Researcher: The target is a bacterial ABM domain-containing protein: MIIVIVKAKIKNNKHEELRKIANILQYEYAVNENGCEQYESFIDGDTFITIERWSSQESLDLHLEAEHLKVYVPKLRECVVDETFDVQFIKSDDVSFVKI

The starting antibody Fv, with each chain numbered sequentially, is: VH: DVQLQESGPSLVKPSQTLSLTCSVTGDSVLNNYWSWIRKFPGNRLEYMGYVIVTGRTRYNPSLKSRISITRDTSKNQYYLDLNSVTTEDTATYYCANTINGYWGQGTLVTVSA VL: DIVLTQSPATLSVTPGNSVSLSCRASQSVDIFLHWYQQKSHESPRLLIKFATELASGIPSRFSGSGSGTDFTLSINSVETEDFGMYFCQQNYGSRWTFGGGTKLEIK

Here is the predicted structure of the unmutated complex.
């Protein structure tokens, strides 16, 4: 199981455009990708964050080569400072959920 | 501004390994798709392979047993190794990102005894 | 492999006339077809991305059309700086390929 955390700083006046692209990736594509267990994106002020969970390295690798990423990731990069994302990959054996 | 620059030998003997370096400035070698492409005499272009953000590589099947593409993040470089070259590997070699249209100047490598 | 077949191999044109260059794929590449120009002693230059989208800094006399298997690059009113090689390139899936090229030369 792979957890992916993406962070980027949003360019001035690009928040609405970035939100539209992020919603396409989350609601139109990620919901139908094999091995995608979680894919949620957030905007907090000028910070863009995506939290992802993939069932295997293979499912993550197939996602990163997906045709829709070839179209939308370049557009997403145009909305962030230096066209750069900070990405964490976290390998984990298990995840548990508790309501508090 | 992203810039790519090839470096390496211009002459390689048959059966040796051709090793080229691409130096990247203005972007991280960990970002994007980074490719090697060659142009043969007679203006035919061949896509040799590329590396993606996770380090996974995709190679032209005709080169699969001979090609290796690797990265060095500390130097912000990526590399081509092509083993067991013959005179048919004589070409101008380019490093490139074809998604964004970034290309190096190209380097002519001649394979000759 | 997806084979890209470009035609004609050579196209002679008088400056000021318009031309169309063909690229045909052996199987569908959807919109993942791009056009490059390469002049003598230069690196390839991206003209059109995703079949129809004009790349940054490219003159509006260049345009692209098509999807699936049949693609066209059009040059309206060819200028003397437009002579050279033109390649289509596809990046559908994981095995990316170039076409054989079309040489555009002065008539």
């Amino acid at each position: 199981m792979i957890i992916v955390i993406v962070k980027a700083k949003i360019k001035n006046n690009k928040h609405e455009e970035l939100r539209k692209i992020a919603n396409i990736l989350q609601y139109e594509y990620a919901v139908n990708e094999n091995g995608c267990e979680q894919y949620e994106s957030f905007i907090d002020g000028d910070t863009f964050i995506t939290i992802e969970r993939w069932s295997s390295q293979e499912s993550l690798d197939l996602h990163l080569e997906a045709e829709h990423l070839k179209v939308y990731v370049p557009k997403l990069r145009e909305c962030v400072v230096d066209e750069t994302f900070d990405v964490q990959f976290i390998k984990s054996d298990d995840v548990s959920f508790v309501k508090i | 501004d992203v810039q790519l620059q090839e470096s390496g030998p211009s002459l390689v003997k048959p059966s040796q390994t051709l090793s080229l370096t691409c130096s990247v400035t203005g972007d991280s070698v960990l970002n994007n798709y980074w490719s090697w492409i060659r142009k043969f005499p007679g203006n035919r272009l061949e896509y040799m392979g590329y590396v993606i953000v996770t380090g996974r590589t995709r190679y032209n099947p005709s080169l699969k047993s001979r090609i290796s593409i690797t990265r060095d993040t500390s130097k912000n470089q990526y590399y081509l190794d092509l083993n067991s070259v013959t005179t048919e590997d004589t070409a101008t070699y380019y490093c490139a990102n074809t998604i964004n249209g970034y290309w190096g100047q190209g380097t002519l490598v001649t394979v000759s005894a | 492999d997806i084979v890209l077949t470009q035609s004609p191999a050579t196209l002679s044109v008088t400056p000021g006339n318009s031309v169309s260059l063909s690229c045909r794929a052996s199987q569908s590449v959807d919109i993942f077809l791009h056009w490059y120009q390469q002049k003598s002693h230069e690196s390839p230059r991206l003209l059109i991305k995703f079949a129809t989208e004009l790349a940054s800094g490219i003159p509006s006399r260049f345009s692209g059309s098509g999807s699936g298997t049949d693609f066209t690059l059009s040059i309206n009113s060819v200028e003397t700086e437009d002579f050279g090689m033109y390649f289509c390139q596809q990046n559908y899936g994981s095995r990316w390929t170039f076409g054989g090229g079309t040489k555009l030369e002065i008539k």

Modeller: Every structure and change in binding here is computed, not measured.

Researcher: Could heavy Y33R, in CDR-H1, give the binder a tighter hold?

Modeller: No, a looser one is predicted. Tyrosine hydrogen-bonds to the backbone of target Leu64, while the arginine variant has no reliable placement. A flexible, charged chain may be a poor substitute for a ring here.

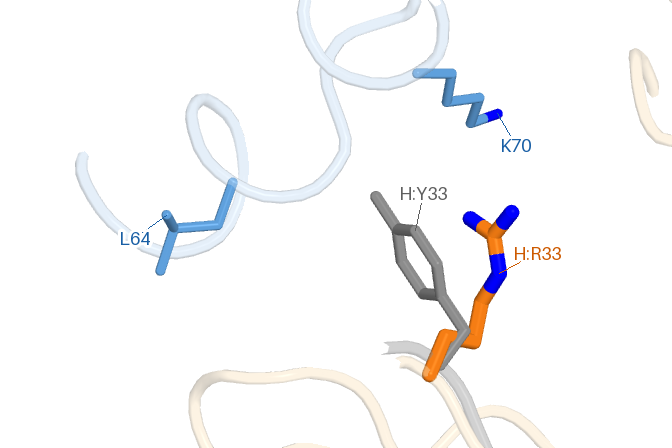
Heavy Y33R is overlaid on the earlier pose, with the old side chain gray, the new one orange, and target Leu64 and Lys70 blue. The close-ups each come from a single predicted structure, whose polar contacts are dashed; the text goes by what most predictions agree on, which may be fewer bonds.

Researcher: Does light Y92R, in CDR-L3, reduce the hold?

Modeller: Yes, the modelled hold is reduced. Tyrosine rests against target Glu67. Arginine might seem a natural partner for that acid, but its pose is too uncertain to show any pairing.

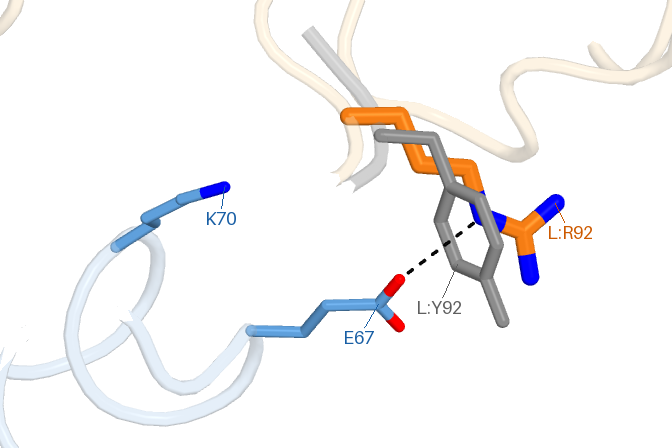
Light Y92R appears with target Glu67 and Lys70.

Researcher: Is the variant with heavy R56Y and light F50L a stronger binder?

Modeller: No, it is predicted to be weaker. Heavy Arg56 forms a salt bridge with target Asp61, and light Phe50 lies against target Lys70 and Val71. The new geometry is unclear, and losing either the charge or the ring could be responsible.

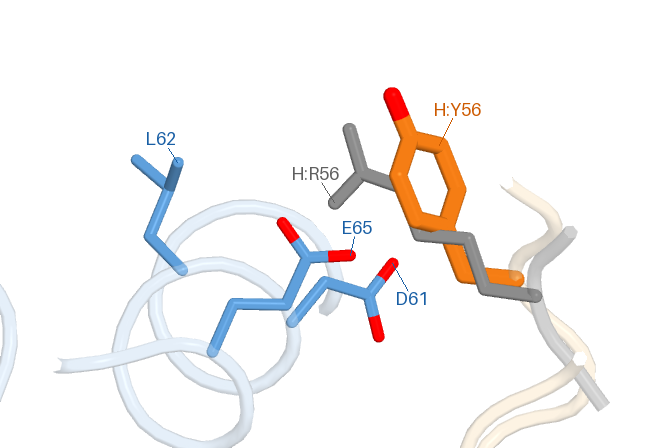
Heavy R56Y appears with target Asp61, Leu62 and Glu65.

Researcher: How would you describe the impact of light F32W with light N91E?

Modeller: Negative, the predictions suggest. Light Phe32 touches target Glu67, Lys70 and Val71, and light Asn91's backbone hydrogen-bonds to that lysine. No dependable pose emerges, so crowding by tryptophan or an awkward glutamate remains conjecture.

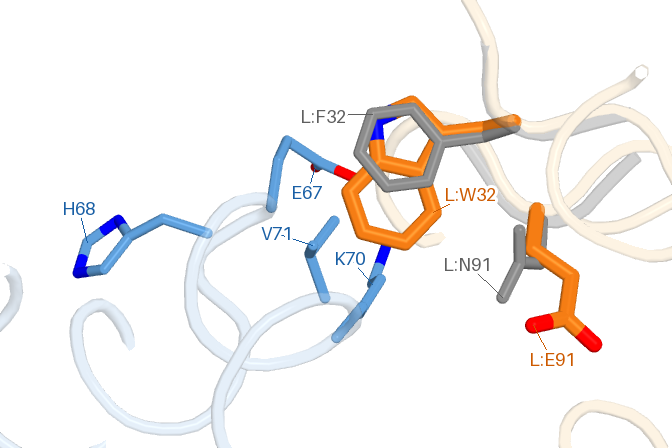
Light F32W and N91E are overlaid on the earlier pose beside target Glu67, His68, Lys70 and Val71.

Researcher: Is light N91S with light S94T harmful or helpful?

Modeller: Harmful, as modelled. Beforehand, light Asn91 makes its backbone bond and light Ser94 only grazes target Glu65. The variant cannot be placed reliably, leaving the loss unexplained. The starting design remains our template, the best so far.

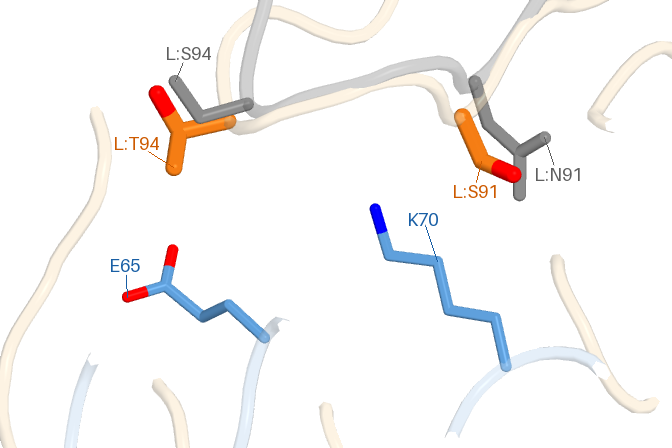
Light N91S and S94T appear with target Glu65 and Lys70.

Researcher: Could heavy V53L, in CDR-H2, tighten the hold?

Modeller: Yes, the predicted hold is tighter, and this becomes the template. Valine touches target Leu64, while the longer leucine also reaches Phe89, probably burying more hydrophobic surface. Nearby, heavy Ile52 gains contact with target Asp61, heavy Thr54 meets target Leu60, and heavy Arg56 bridges to target Glu58.

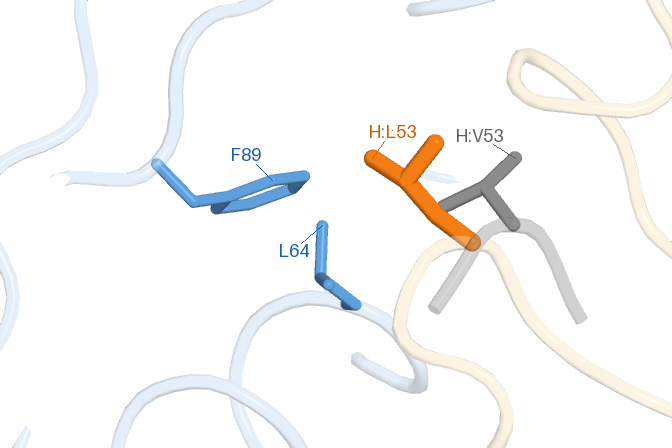
Heavy V53L appears with target Leu64 and Phe89.

Researcher: Does heavy Y33F loosen the grip?

Modeller: No, the computed grip becomes far firmer, so the swap is kept. Removing the hydroxyl gives up the bond to target Leu64's backbone, but the ring now lies against target Glu65 and Lys70, and heavy Ile52 picks up Leu64. Considering arginine's result too, this site seems to prefer a nonpolar ring.

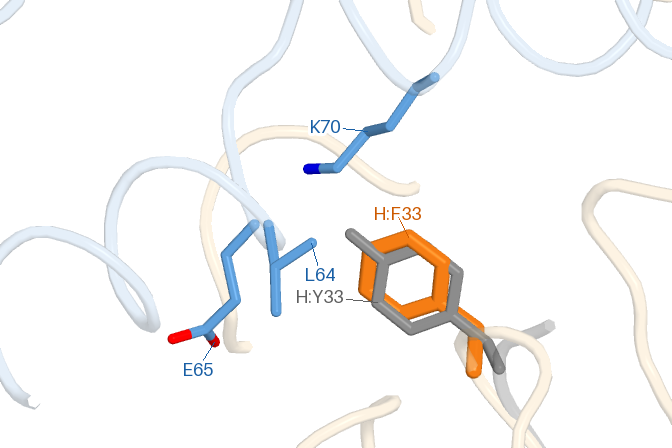
Heavy Y33F appears with target Leu64, Glu65 and Lys70.

Researcher: Does heavy Y50N with light W96Y make a stronger binder?

Modeller: No, a far weaker one is expected. Heavy Tyr50 hydrogen-bonds to target Glu65, and light Trp96 presses on target Lys70. The smaller replacements may fall short, but the pose is uncertain and neither swap is isolated.

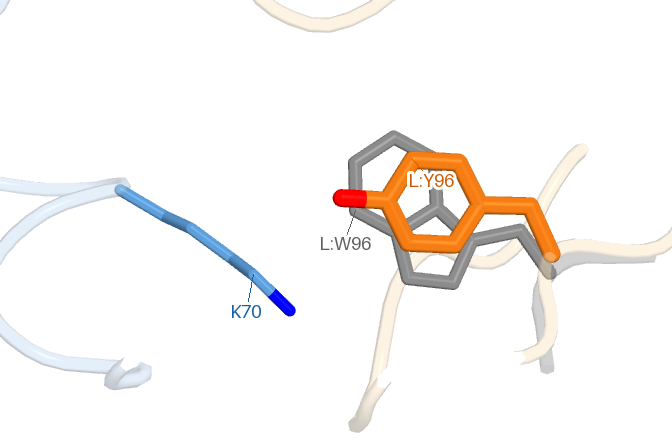
Light W96Y appears with target Lys70.

Researcher: What is the impact of heavy N100E with light S94T?

Modeller: Most likely positive, by prediction, and both enter the template. In CDR-H3, heavy Asn100 only brushes target Pro74 and Arg77, whereas glutamate lies along that arginine and forms a salt bridge. Light Thr94, with its extra methyl, settles against target Glu65, which serine hardly reaches. Either swap could supply the gain.

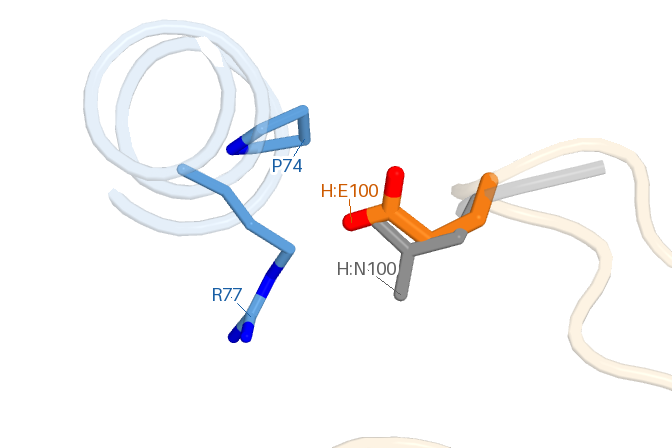
Heavy N100E appears with target Pro74 and Arg77.

Researcher: Is light N91D harmful or helpful?

Modeller: Apparently neither: predicted binding is similar, and the template stands. Both residues bond to target Lys70 through their backbone, which may explain why the added charge matters little.

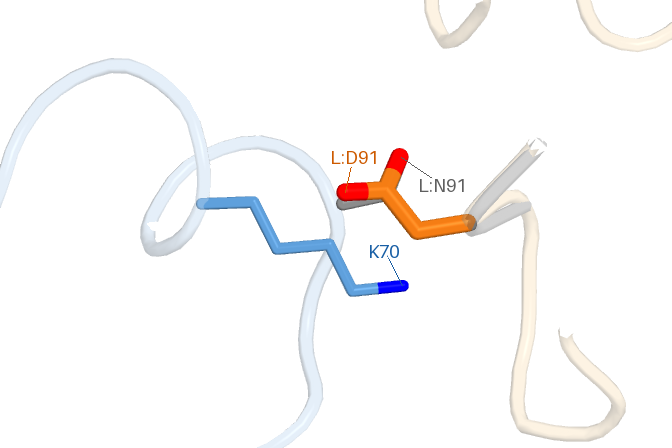
Light N91D appears with target Lys70.

Researcher: Could heavy I52L give a tighter hold?

Modeller: No, the modelled hold is far looser. Isoleucine spans target Asp61, Leu64 and Glu65, but leucine misses Leu64. Heavy Asn32 also loses its bond to that residue's backbone, and heavy Phe33 leaves target Lys70. The side chains are equal in size, so the branching point seems to matter.

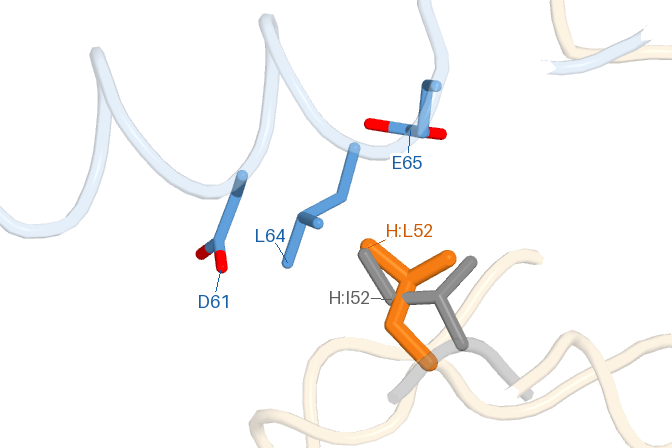
Heavy I52L appears with target Asp61, Leu64 and Glu65.

Researcher: Does heavy T54Y reduce the hold?

Modeller: Yes, a large reduction is predicted. Threonine nestles against target Leu60, Leu64 and Phe89 and hydrogen-bonds to Asp61. Tyrosine touches only target Gln57 and Phe89, while heavy Phe33 loses target Lys70 and heavy Ile52 loses target Leu64. The bulky ring probably displaces CDR-H2.

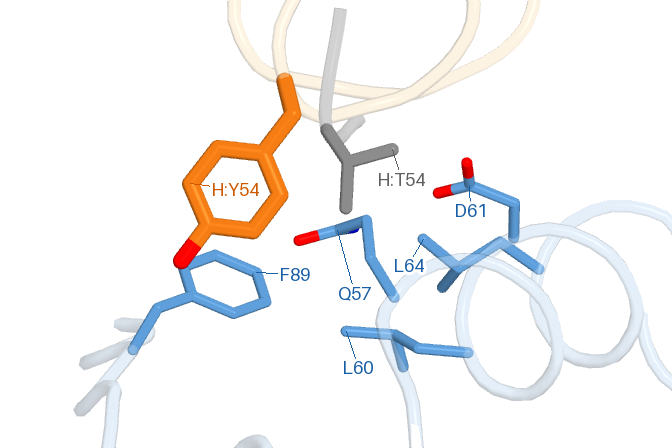
Heavy T54Y appears with target Gln57, Leu60, Asp61, Leu64 and Phe89.

Researcher: Is the variant with heavy D27K and heavy E100Y stronger?

Modeller: Yes, it is computed to be stronger and becomes the template. Heavy Asp27 scarcely meets target Arg77. Lysine sits near that like charge, but bonds to the backbones of target Asp82 and Glu83 and forms a salt bridge with Glu83. Heavy Tyr100 trades glutamate's bridge to Arg77 for a hydrogen bond and rests on both it and target Pro74. Together these gains seem to outweigh the costs, including heavy Thr54 leaving target Leu60.

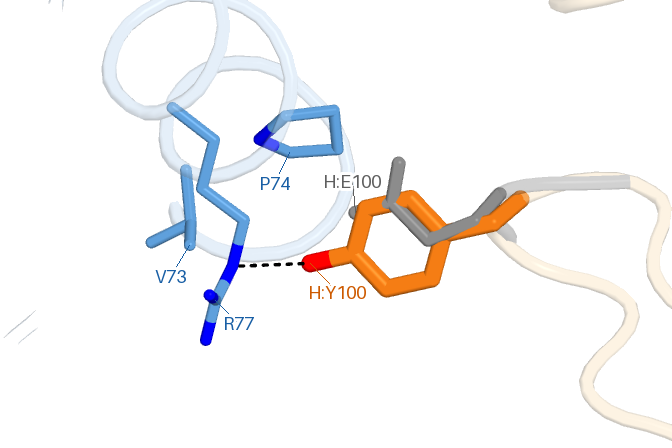
Heavy E100Y appears with target Val73, Pro74 and Arg77.

Researcher: How do heavy R56K and heavy Y102N together affect binding?

Modeller: Negatively, the predictions suggest. Heavy Arg56 bridges to target Glu58 and Glu65, whereas lysine keeps only the contact with Asp61, perhaps lacking arginine's reach and broad charged tip. Heavy Tyr102 skims target Glu83 and asparagine finds no lasting partner, so that swap may contribute too.

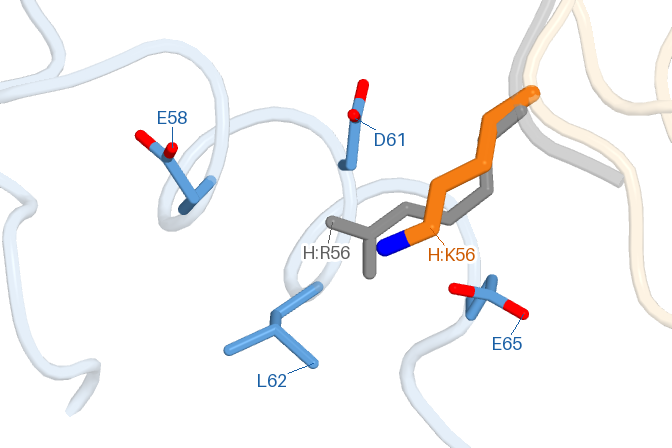
Heavy R56K appears with target Glu58, Asp61, Leu62 and Glu65.

Researcher: On this template, does light N91D harm or help?

Modeller: Neither, as modelled, so asparagine stays. The backbone bond to target Lys70 persists, and aspartate adds no salt bridge.

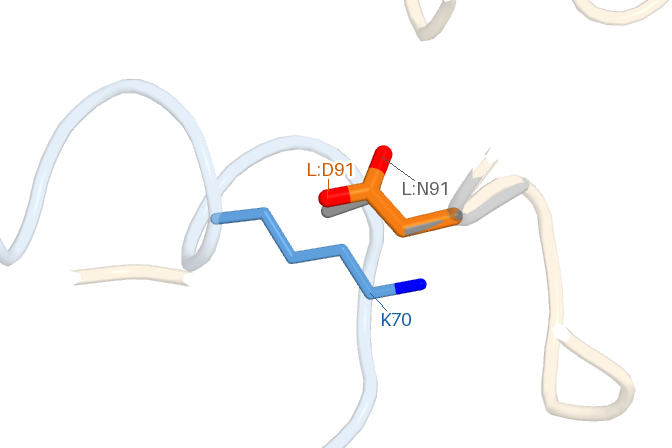
Light N91D is shown beside target Lys70.

Researcher: Could heavy I52V with light F32E tighten the hold?

Modeller: No, a far looser hold is predicted. The shorter valine keeps target Glu65 but loses Asp61 and Leu64, and heavy Leu53 and Thr54 also leave Leu64. Light Glu32 retains phenylalanine's contacts but puts negative charge beside target Glu67. Both swaps plausibly hurt. Heavy Lys27's bridge to target Glu83 becomes a simple contact, and new links from light Ile31 to target Val71 and light Lys49 to target Glu78 do not compensate.

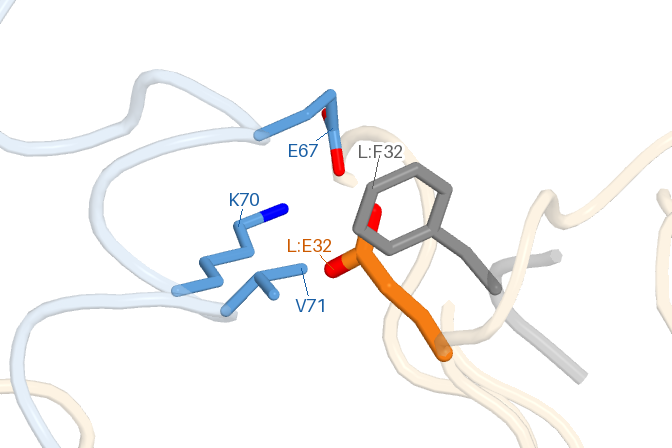
Light F32E appears with target Glu67, Lys70 and Val71.

Researcher: Does heavy N32L with light Y92H weaken the hold?

Modeller: No, the expected hold is about the same, and neither swap is kept. Heavy Leu32 exchanges asparagine's bond to target Leu64 for hydrophobic contact with target Leu69 and Val73. Light His92 hydrogen-bonds to target Glu67 where tyrosine leans on it. Among other shifts, heavy Tyr102 replaces Tyr100 in bonding to target Arg77, and heavy Leu53 leaves target Leu64. Gains and losses may cancel.

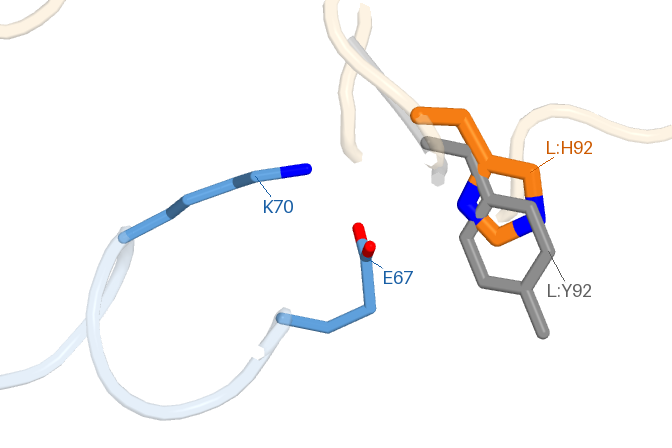
Light Y92H appears with target Glu67 and Lys70.

Researcher: Which design comes out best?

Modeller: The one carrying heavy D27K, Y33F, V53L and N100Y with light S94T. It is predicted to bind far better than the start, with a confidently modelled interface: VH: DVQLQESGPSLVKPSQTLSLTCSVTGKSVLNNFWSWIRKFPGNRLEYMGYVILTGRTRYNPSLKSRISITRDTSKNQYYLDLNSVTTEDTATYYCANTIYGYWGQGTLVTVSA VL: DIVLTQSPATLSVTPGNSVSLSCRASQSVDIFLHWYQQKSHESPRLLIKFATELASGIPSRFSGSGSGTDFTLSINSVETEDFGMYFCQQNYGTRWTFGGGTKLEIK

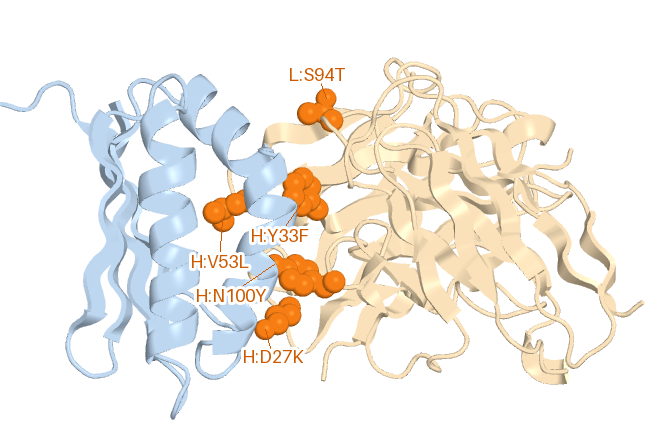
The final complex shows the target in pale blue, the binder in pale orange, and side chains that differ from the start as orange spheres.

Researcher: What does this target want from a binder?

Modeller: The predictions favor closely fitted side chains around target Leu64, Glu65 and Phe89: phenylalanine at heavy 33, isoleucine at heavy 52, leucine at heavy 53 and compact threonine at heavy 54. Heavy Arg56 and Arg58 complement the acidic helical surface, and heavy Tyr50 bonds to target Glu65.

On less direct evidence, mostly from paired swaps, they favor aromatic rings at light 32, 50, 92 and 96 around target Glu67, Lys70 and Val71. The same goes for threonine at light 94, tyrosine at heavy 100 against target Pro74 and Arg77, and lysine at heavy 27 beside the target's acidic loop.

They argue against arginine at heavy 33 or light 92, altered branching at heavy 52, a large ring at heavy 54 and, more tentatively, an acid facing target Glu67.